Designing a nanobody against a Verrucomicrobiota DUF4262 protein

How can a binder grip a surface where aspartates lie among small nonpolar patches? Covering a nonpolar patch is favorable, but a carboxylate that loses its water needs new polar partners. This is the problem posed by a site of helices and loops on a DUF4262 domain-containing protein from Verrucomicrobiota. Every structure and binding outcome here comes from computational prediction, not measurement.

The target sequence, possibly one domain of the protein, is: MTYQEYAKKAAEEERLTRFLDAYNEVTGMRLTVVDSGERPDFLCAAPDASTIGIELTRSPHDYEGKNHDKLWGDGTMDHHDLLAAIHDIVTTKSLKLKEADWRTDKTILVVFLEDYTFDSYEWTKTAGIESDFAECGFMQIWLADCSTIKPFNAVRLIGLHPQDVWGLHEQPSLDGKPFG

The starting nanobody is: QVQLQESGGGLVQAGGSLRLSCAASGHSISDYNMGWFRQAPGKEREFVGAIFAISGYISYADSVKDRFTISRDNAKNTVYLEMNNLKPEDTAVYYCAAADPDTVRTRRLGSYDYWGQGTQVTVSS

A model of the two together, with the target as the first chain:
Amino acid sequence: MTYQEYAKKAAEEERLTRFLDAYNEVTGMRLTVVDSGERPDFLCAAPDASTIGIELTRSPHDYEGKNHDKLWGDGTMDHHDLLAAIHDIVTTKSLKLKEADWRTDKTILVVFLEDYTFDSYEWTKTAGIESDFAECGFMQIWLADCSTIKPFNAVRLIGLHPQDVWGLHEQPSLDGKPFG
Amino acid sequence: QVQLQESGGGLVQAGGSLRLSCAASGHSISDYNMGWFRQAPGKEREFVGAIFAISGYISYADSVKDRFTISRDNAKNTVYLEMNNLKPEDTAVYYCAAADPDTVRTRRLGSYDYWGQGTQVTVSS
Repeated sequence: MTYQEYAKKAAEEERLTRFLDAYNEVTGMRLTVVDSGERPDFLCAAPDASTIGIELTRSPHDYEGKNHDKLWGDGTMDHHDLLAAIHDIVTTKSLKLKEADWRTDKTILVVFLEDYTFDSYEWTKTAGIESDFAECGFMQIWLADCSTIKPFNAVRLIGLHPQDVWGLHEQPSLDGKPFG
Repeated sequence: QVQLQESGGGLVQAGGSLRLSCAASGHSISDYNMGWFRQAPGKEREFVGAIFAISGYISYADSVKDRFTISRDNAKNTVYLEMNNLKPEDTAVYYCAAADPDTVRTRRLGSYDYWGQGTQVTVSS
């Protein structure tokens, strides 16, 4: 394994830790990692002895050497662009889920949002959006917003599927203020 | 560098339909996120819809959702905009545009590097 491959795996494990810390707080689940690999990236054990997979991905982000104005020109990503990008990612992952044998039939998809400033999360209160994810095949879909929260390594969770986890989830342990 | 040419515009009565075409040359449209925009006289150019290169996911402006349909034909290197139940408010010059496939802000004009010359759609009441 090259140094670059080791660094990528370490970064992925760090993202998993950040997600699970927030997820366990928000949902009350006590998911613990039991294995890593592919399809899904990680297997976790739930308290009821079931196995739940975690598939991690990131929103598209600026490539080194790309035109930053193209990605960051307004300084803010509005929710329509965010939702379109999320649909693009979920559709791509859903196709992969359907095309291959996966190690579990219960997989949570987590999309990390790292390089954007967003205009608002009030859109999460809009009815009808969650139906666009209903046929994806994932047990749950979450956004993990890393953009500007405290403490530094925390993430803010937004549920996208199913309906009962929809929306922004507050975490008592966070200061909660976005980057100003 | 991809070059884009719209066609299919014209005069149509309210409630009618039109199909716009955006023919591409120089590069395959399958390598680009493809967008449709429109500009009414005296107004800013606004988003109509886009199709993502890789997933094929299609996003629409709320004002045209359920009335307009975007599709593509990679063999003809052409993107289409089917417009149904047209309203006078749809009167505009319609533009097709192309952006790199890693571009996520498909509603932003600045995301698109390549533009067609536009085709006029006029919806009479």

Numbering is sequential along each chain, and all replacements are in the binder. From the binder's CDR2 loop, F52 rests against target A84 and D88, S55 hydrogen-bonds to target D88, and Y57 covers target A84 and H87. In CDR3, V104 sits among target P60, M77, A85 and Y116, while R105, T106 and R107 gather around target D81. Each mutant is made from and compared with the baseline, the best design so far.

The first mutant combines Y to S at position 57 with T to Y at position 103, and ranks far worse. Serine lacks the ring that covers target A84 and H87, while tyrosine adds bulk where T103 only grazes target K70. The mutant has no reliable predicted pose, so either could be responsible.

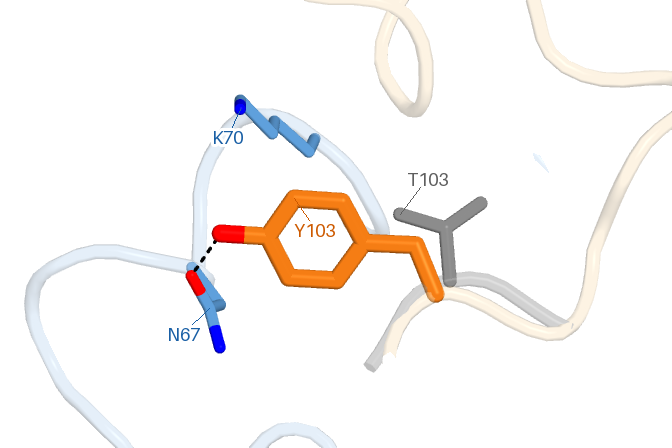
T to Y at position 103 with target N67 and K70; close-ups show the old side chain in gray, the new in orange and target residues in blue. Each close-up shows one of several predicted models, with close polar atoms joined by dashes; a bond that most other predictions lack is treated as absent in the text.

In CDR3, the next mutant has D to L at position 102, R to V at 105, R to H at 108 and S to D at 111. Predicted binding is greatly reduced. In the baseline, R105 hydrogen-bonds to the backbone of target L71, and R108 forms a salt bridge with target D74. Losing both plausibly hurts, though the new contacts are uncertain.

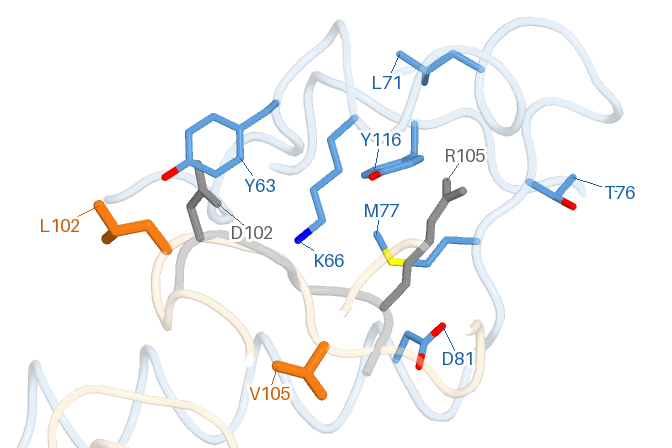
R to V at position 105 and D to L at 102, with target Y63, L71, M77 and D81.

Combining D to W at position 102, R to E at 105, R to N at 107 and R to W at 108 has a strongly negative predicted effect. No dependable pose emerges. Three arginines near target D74 and D81 are gone, and the new glutamate may be repelled by this acidic surface.

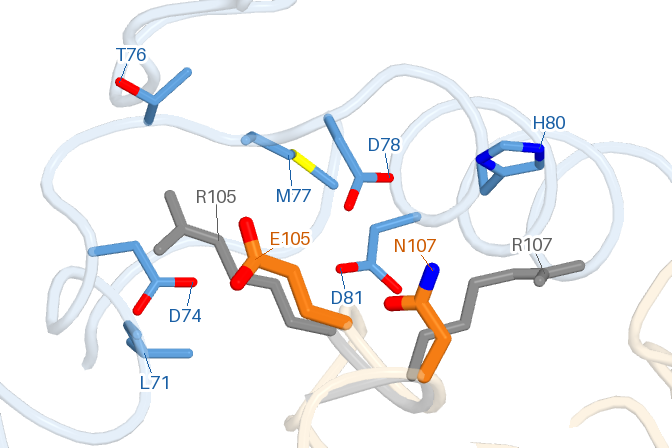
R to E at position 105 and R to N at 107, laid onto the baseline pose, with target D78, H80 and D81.

With A to V at position 99, V to T at 104, T to R at 106 and R to T at 108, the design is far inferior by the score. Threonine puts a hydroxyl into the largely nonpolar niche of V104, and arginine may crowd position 106, whose backbone hydrogen-bonds to target D81. Both are inferences, since the mutant cannot be placed reliably.

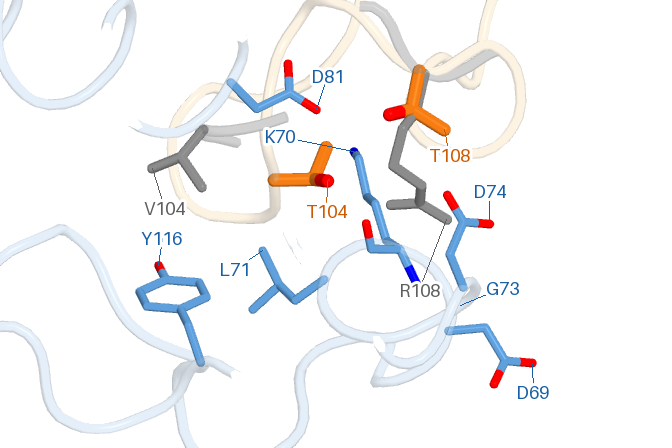
V to T at position 104 and R to T at 108, laid onto the baseline pose, with target D74, D81 and Y116.

Pairing S to R at position 55 with R to K at position 105 is predicted to weaken binding greatly. Arginine is much larger than the serine beside target D88 and T91. Lysine keeps the charge at 105 but lacks arginine's flat, hydrogen-bonding guanidinium group. With the pose uncertain, the cause is too, but extra positive charge evidently does not suffice.

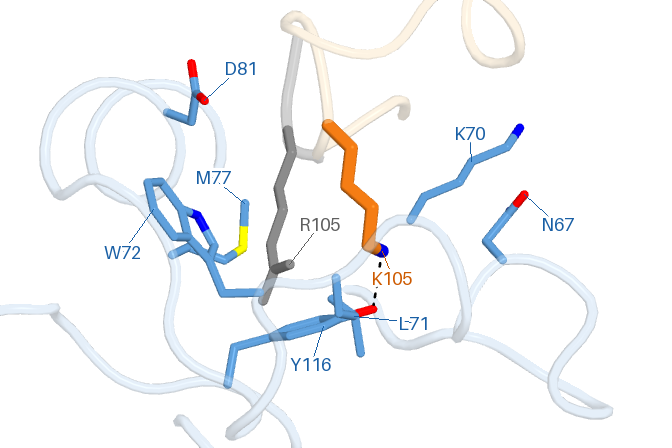
R to K at position 105, with target L71, M77 and D81.

The mutant with F to N at position 52, Y to H at 57, R to I at 105 and R to F at 108 ranks far worse. It shrinks both aromatic side chains on the target helix around A84 and removes the arginines that reach target L71 and D74. Both loops may lose their hold, though no trustworthy pose shows how.

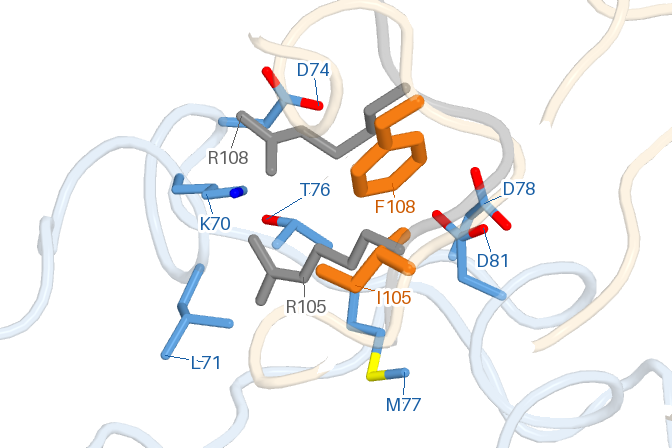
R to I at position 105 and R to F at 108, laid onto the baseline pose, with target L71, D74 and M77.

Within CDR2, S to G at position 55 plus S to T at position 59 sharply reduces predicted binding. S59 scarcely meets target A84, whereas S55 hydrogen-bonds to target D88. Glycine has no hydroxyl and may loosen the loop, making it the likelier cause, but the new arrangement is unresolved.

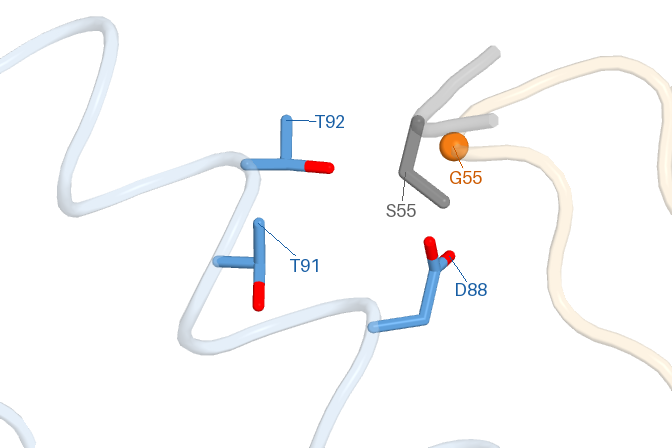
S to G at position 55, with target D88, T91 and T92.

For S to G at position 59 with D to N at position 102, the predicted effect is strongly negative. The original residues only brush target A84 and P60, respectively, and the mutant has no reliable pose. The contacts do not explain this result.

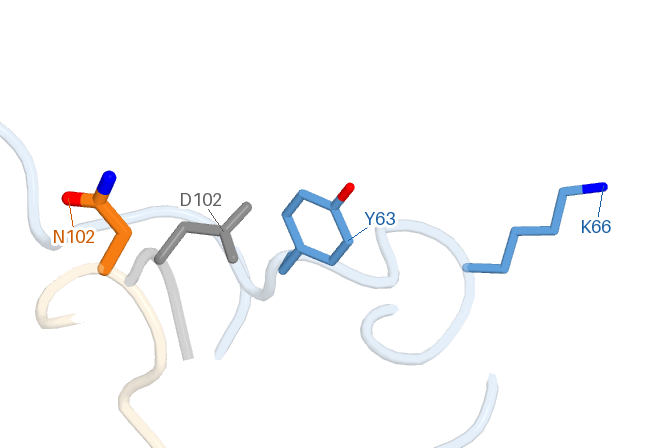
D to N at position 102, with target Y63 and K66.

R to K at position 105 returns, now with D to A at position 113, and the mutant ranks worse. Alanine cannot keep the salt bridge from D113 to target K70, and lysine may not reproduce the fit of R105 against target L71, M77 and D81. The pose is again doubtful, and neither replacement is tested alone.

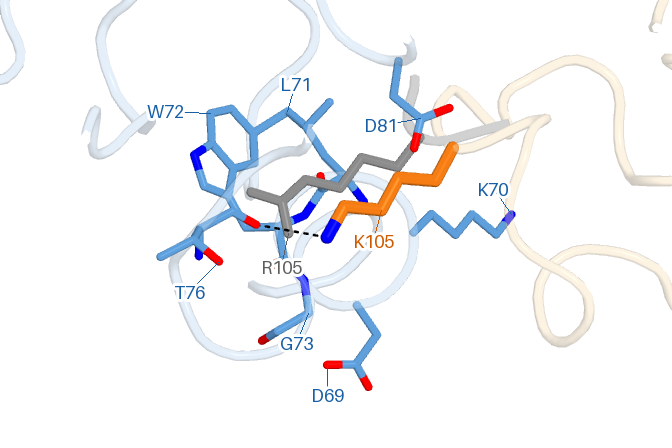
R to K at position 105, with target K70, L71, T76 and D81.

With F to R at position 52 and I to K at position 58, predicted binding is greatly improved. R52 keeps the packing that phenylalanine makes against target A84 and D88 and adds a salt bridge to that aspartate. Binder I54 now lies against target D88 and T91, while S55 trades target T91 for H87. K58 makes no lasting contact, so R52 is the likelier contributor, although the two are not separated. Both carry forward into the new baseline.

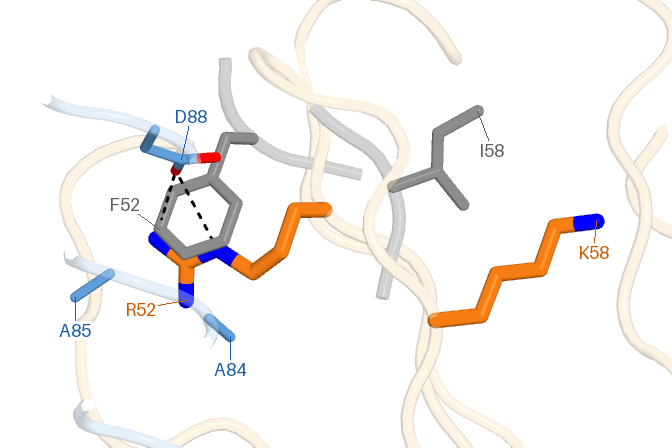
F to R at position 52 and I to K at 58, with target A84, A85 and D88.

From this baseline, R to E at position 52, I to R at 54, V to H at 104 and R to L at 105 give a design far inferior by the score. E52 puts a negative charge beside target D88. R54 takes over the salt bridge, but S55 loses its hydrogen bonds to that aspartate. In CDR3, H104 and L105 both leave target M77 and give up the baseline's hydrogen bonds to target N67 and T76. Repulsion and these losses probably outweigh the new bridge.

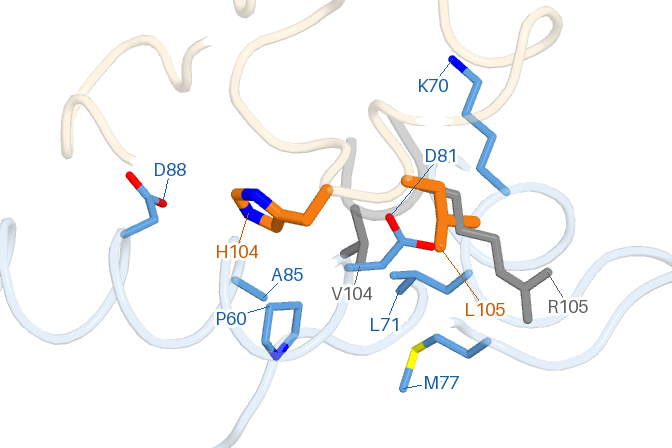
R to L at position 105 and V to H at 104, with target P60, L71, M77 and D88.

R to P at position 108 with S to D at position 111 leaves predicted binding essentially unchanged, and neither is kept. In this baseline R108 merely skims target L71, and S111 has no steady partner. P108 and D111 make only glancing contact with target D81 and K70, respectively, suggesting that both positions are now peripheral.

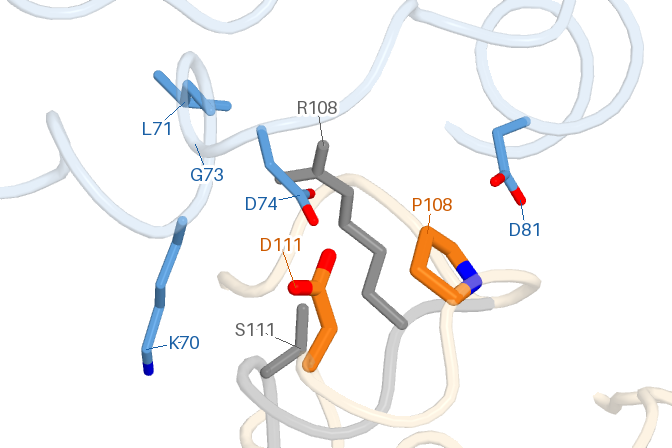
R to P at position 108 and S to D at 111, with target K70, L71, D74 and D81.

Y to L at position 57 with R to N at position 107 is predicted to weaken binding severely. The baseline tyrosine spans target L83, A84 and H87, while R107 lies along target H80 and D81 and pairs with target D78. The smaller replacements probably cannot cover these surfaces, though their placement is uncertain.

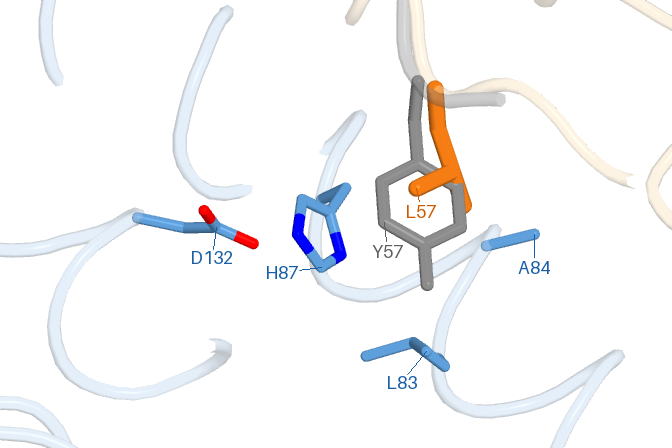
Y to L at position 57, with target L83, A84 and H87.

The mutant with I to L at position 54 and S to R at position 55 ranks worse. L54 loses touch with target T91. R55 hydrogen-bonds to target T92 but gives up the serine's hydrogen bonds to target D88. Elsewhere, Y57 gains target D132 and V104 loses target N67. The new contacts apparently do not repay the old.

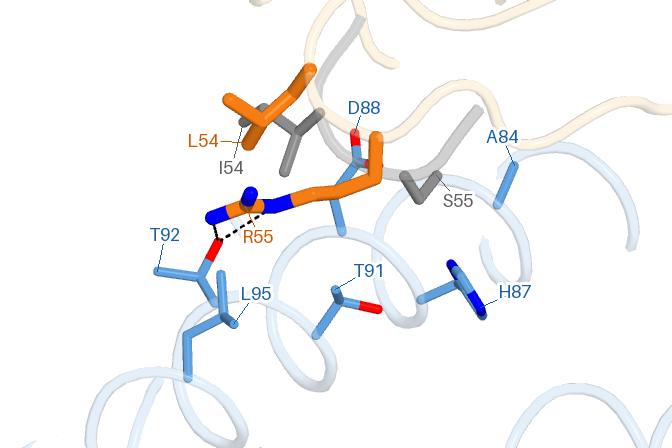
S to R at position 55 and I to L at 54, with target D88, T91 and T92.

Together, S to T at position 28, V to I at 104, R to S at 108 and L to P at 109 have a positive predicted effect, and all enter the baseline. Only position 104 contacts the target steadily. The larger isoleucine keeps target P60 and M77 and exchanges target N67 and A85 for D62 and D81. R105 gains a salt bridge to target D62, while R107 loses its bridge to target D78. A better fit at 104 is plausible, but the other replacements could help indirectly, for example by proline stiffening the loop.

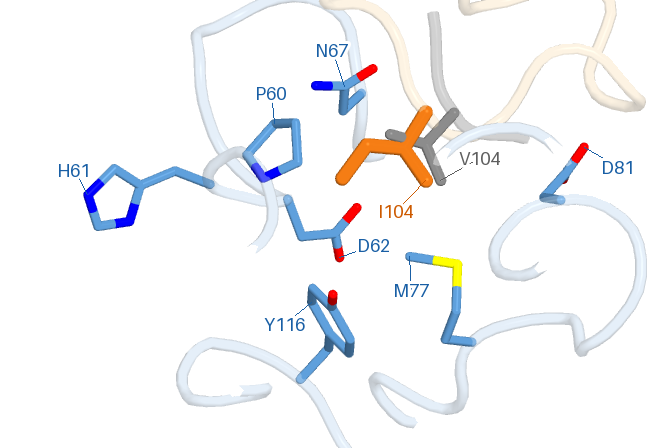
V to I at position 104, with target P60, D62, M77 and D81.

With S to N at position 55, Y to T at 57, R to M at 105 and T to R at 106, the design ranks far worse. Methionine cannot form the salt bridge to target D62, and threonine lacks the ring of Y57. The hydrogen bonds from S55 and T106 to target D88 and D81 are also at risk. No convincing pose tells these possible causes apart.

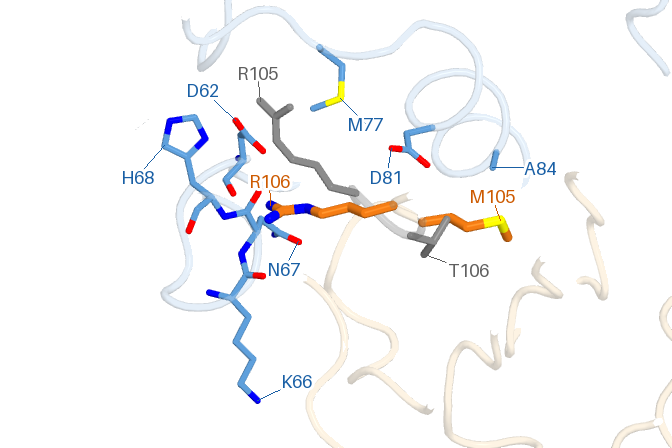
R to M at position 105 and T to R at 106, laid onto the baseline pose, with target D62, M77 and D81.

The best design overall thus carries T28, R52, K58, I104, S108 and P109. It ranks far better than the start, and its interface is predicted with confidence.

Its sequence is: QVQLQESGGGLVQAGGSLRLSCAASGHTISDYNMGWFRQAPGKEREFVGAIRAISGYKSYADSVKDRFTISRDNAKNTVYLEMNNLKPEDTAVYYCAAADPDTIRTRSPGSYDYWGQGTQVTVSS

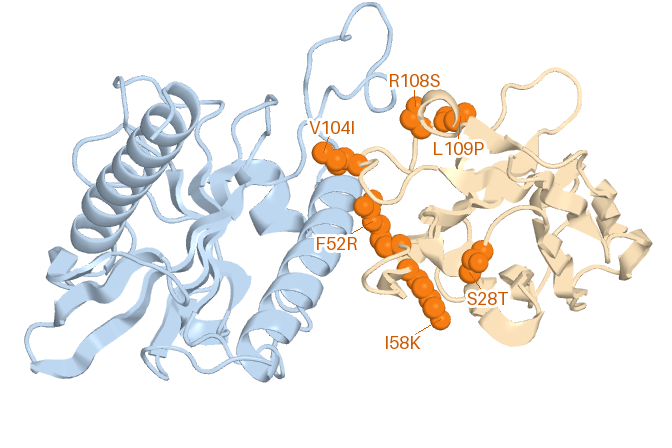
The final complex, with the target pale blue, the binder pale orange and side chains that differ from the start as orange spheres.

The predictions favor a binder that gives this target's aspartates polar partners while covering the surface beside them. In CDR2, that means arginine at 52 and a small hydrogen-bonding serine at 55 for target D88, isoleucine at 54 against target T91, and tyrosine at 57 across target L83, A84 and H87. In CDR3, it means a branched nonpolar residue at 104 against target P60 and M77, arginine at 105 for target D62 and T76, and T106 and R107 holding target D81. Positions 108 and 111 appear tolerant once R52 and K58 are present.

The predictions disfavor acidic residues at 52 or 105, smaller side chains at 57 or 107, polar ones at 104 and arginine at 106. Every mutant replacing S55 or R105 also ranks worse. Because replacements always come in groups, each of these preferences remains an inference.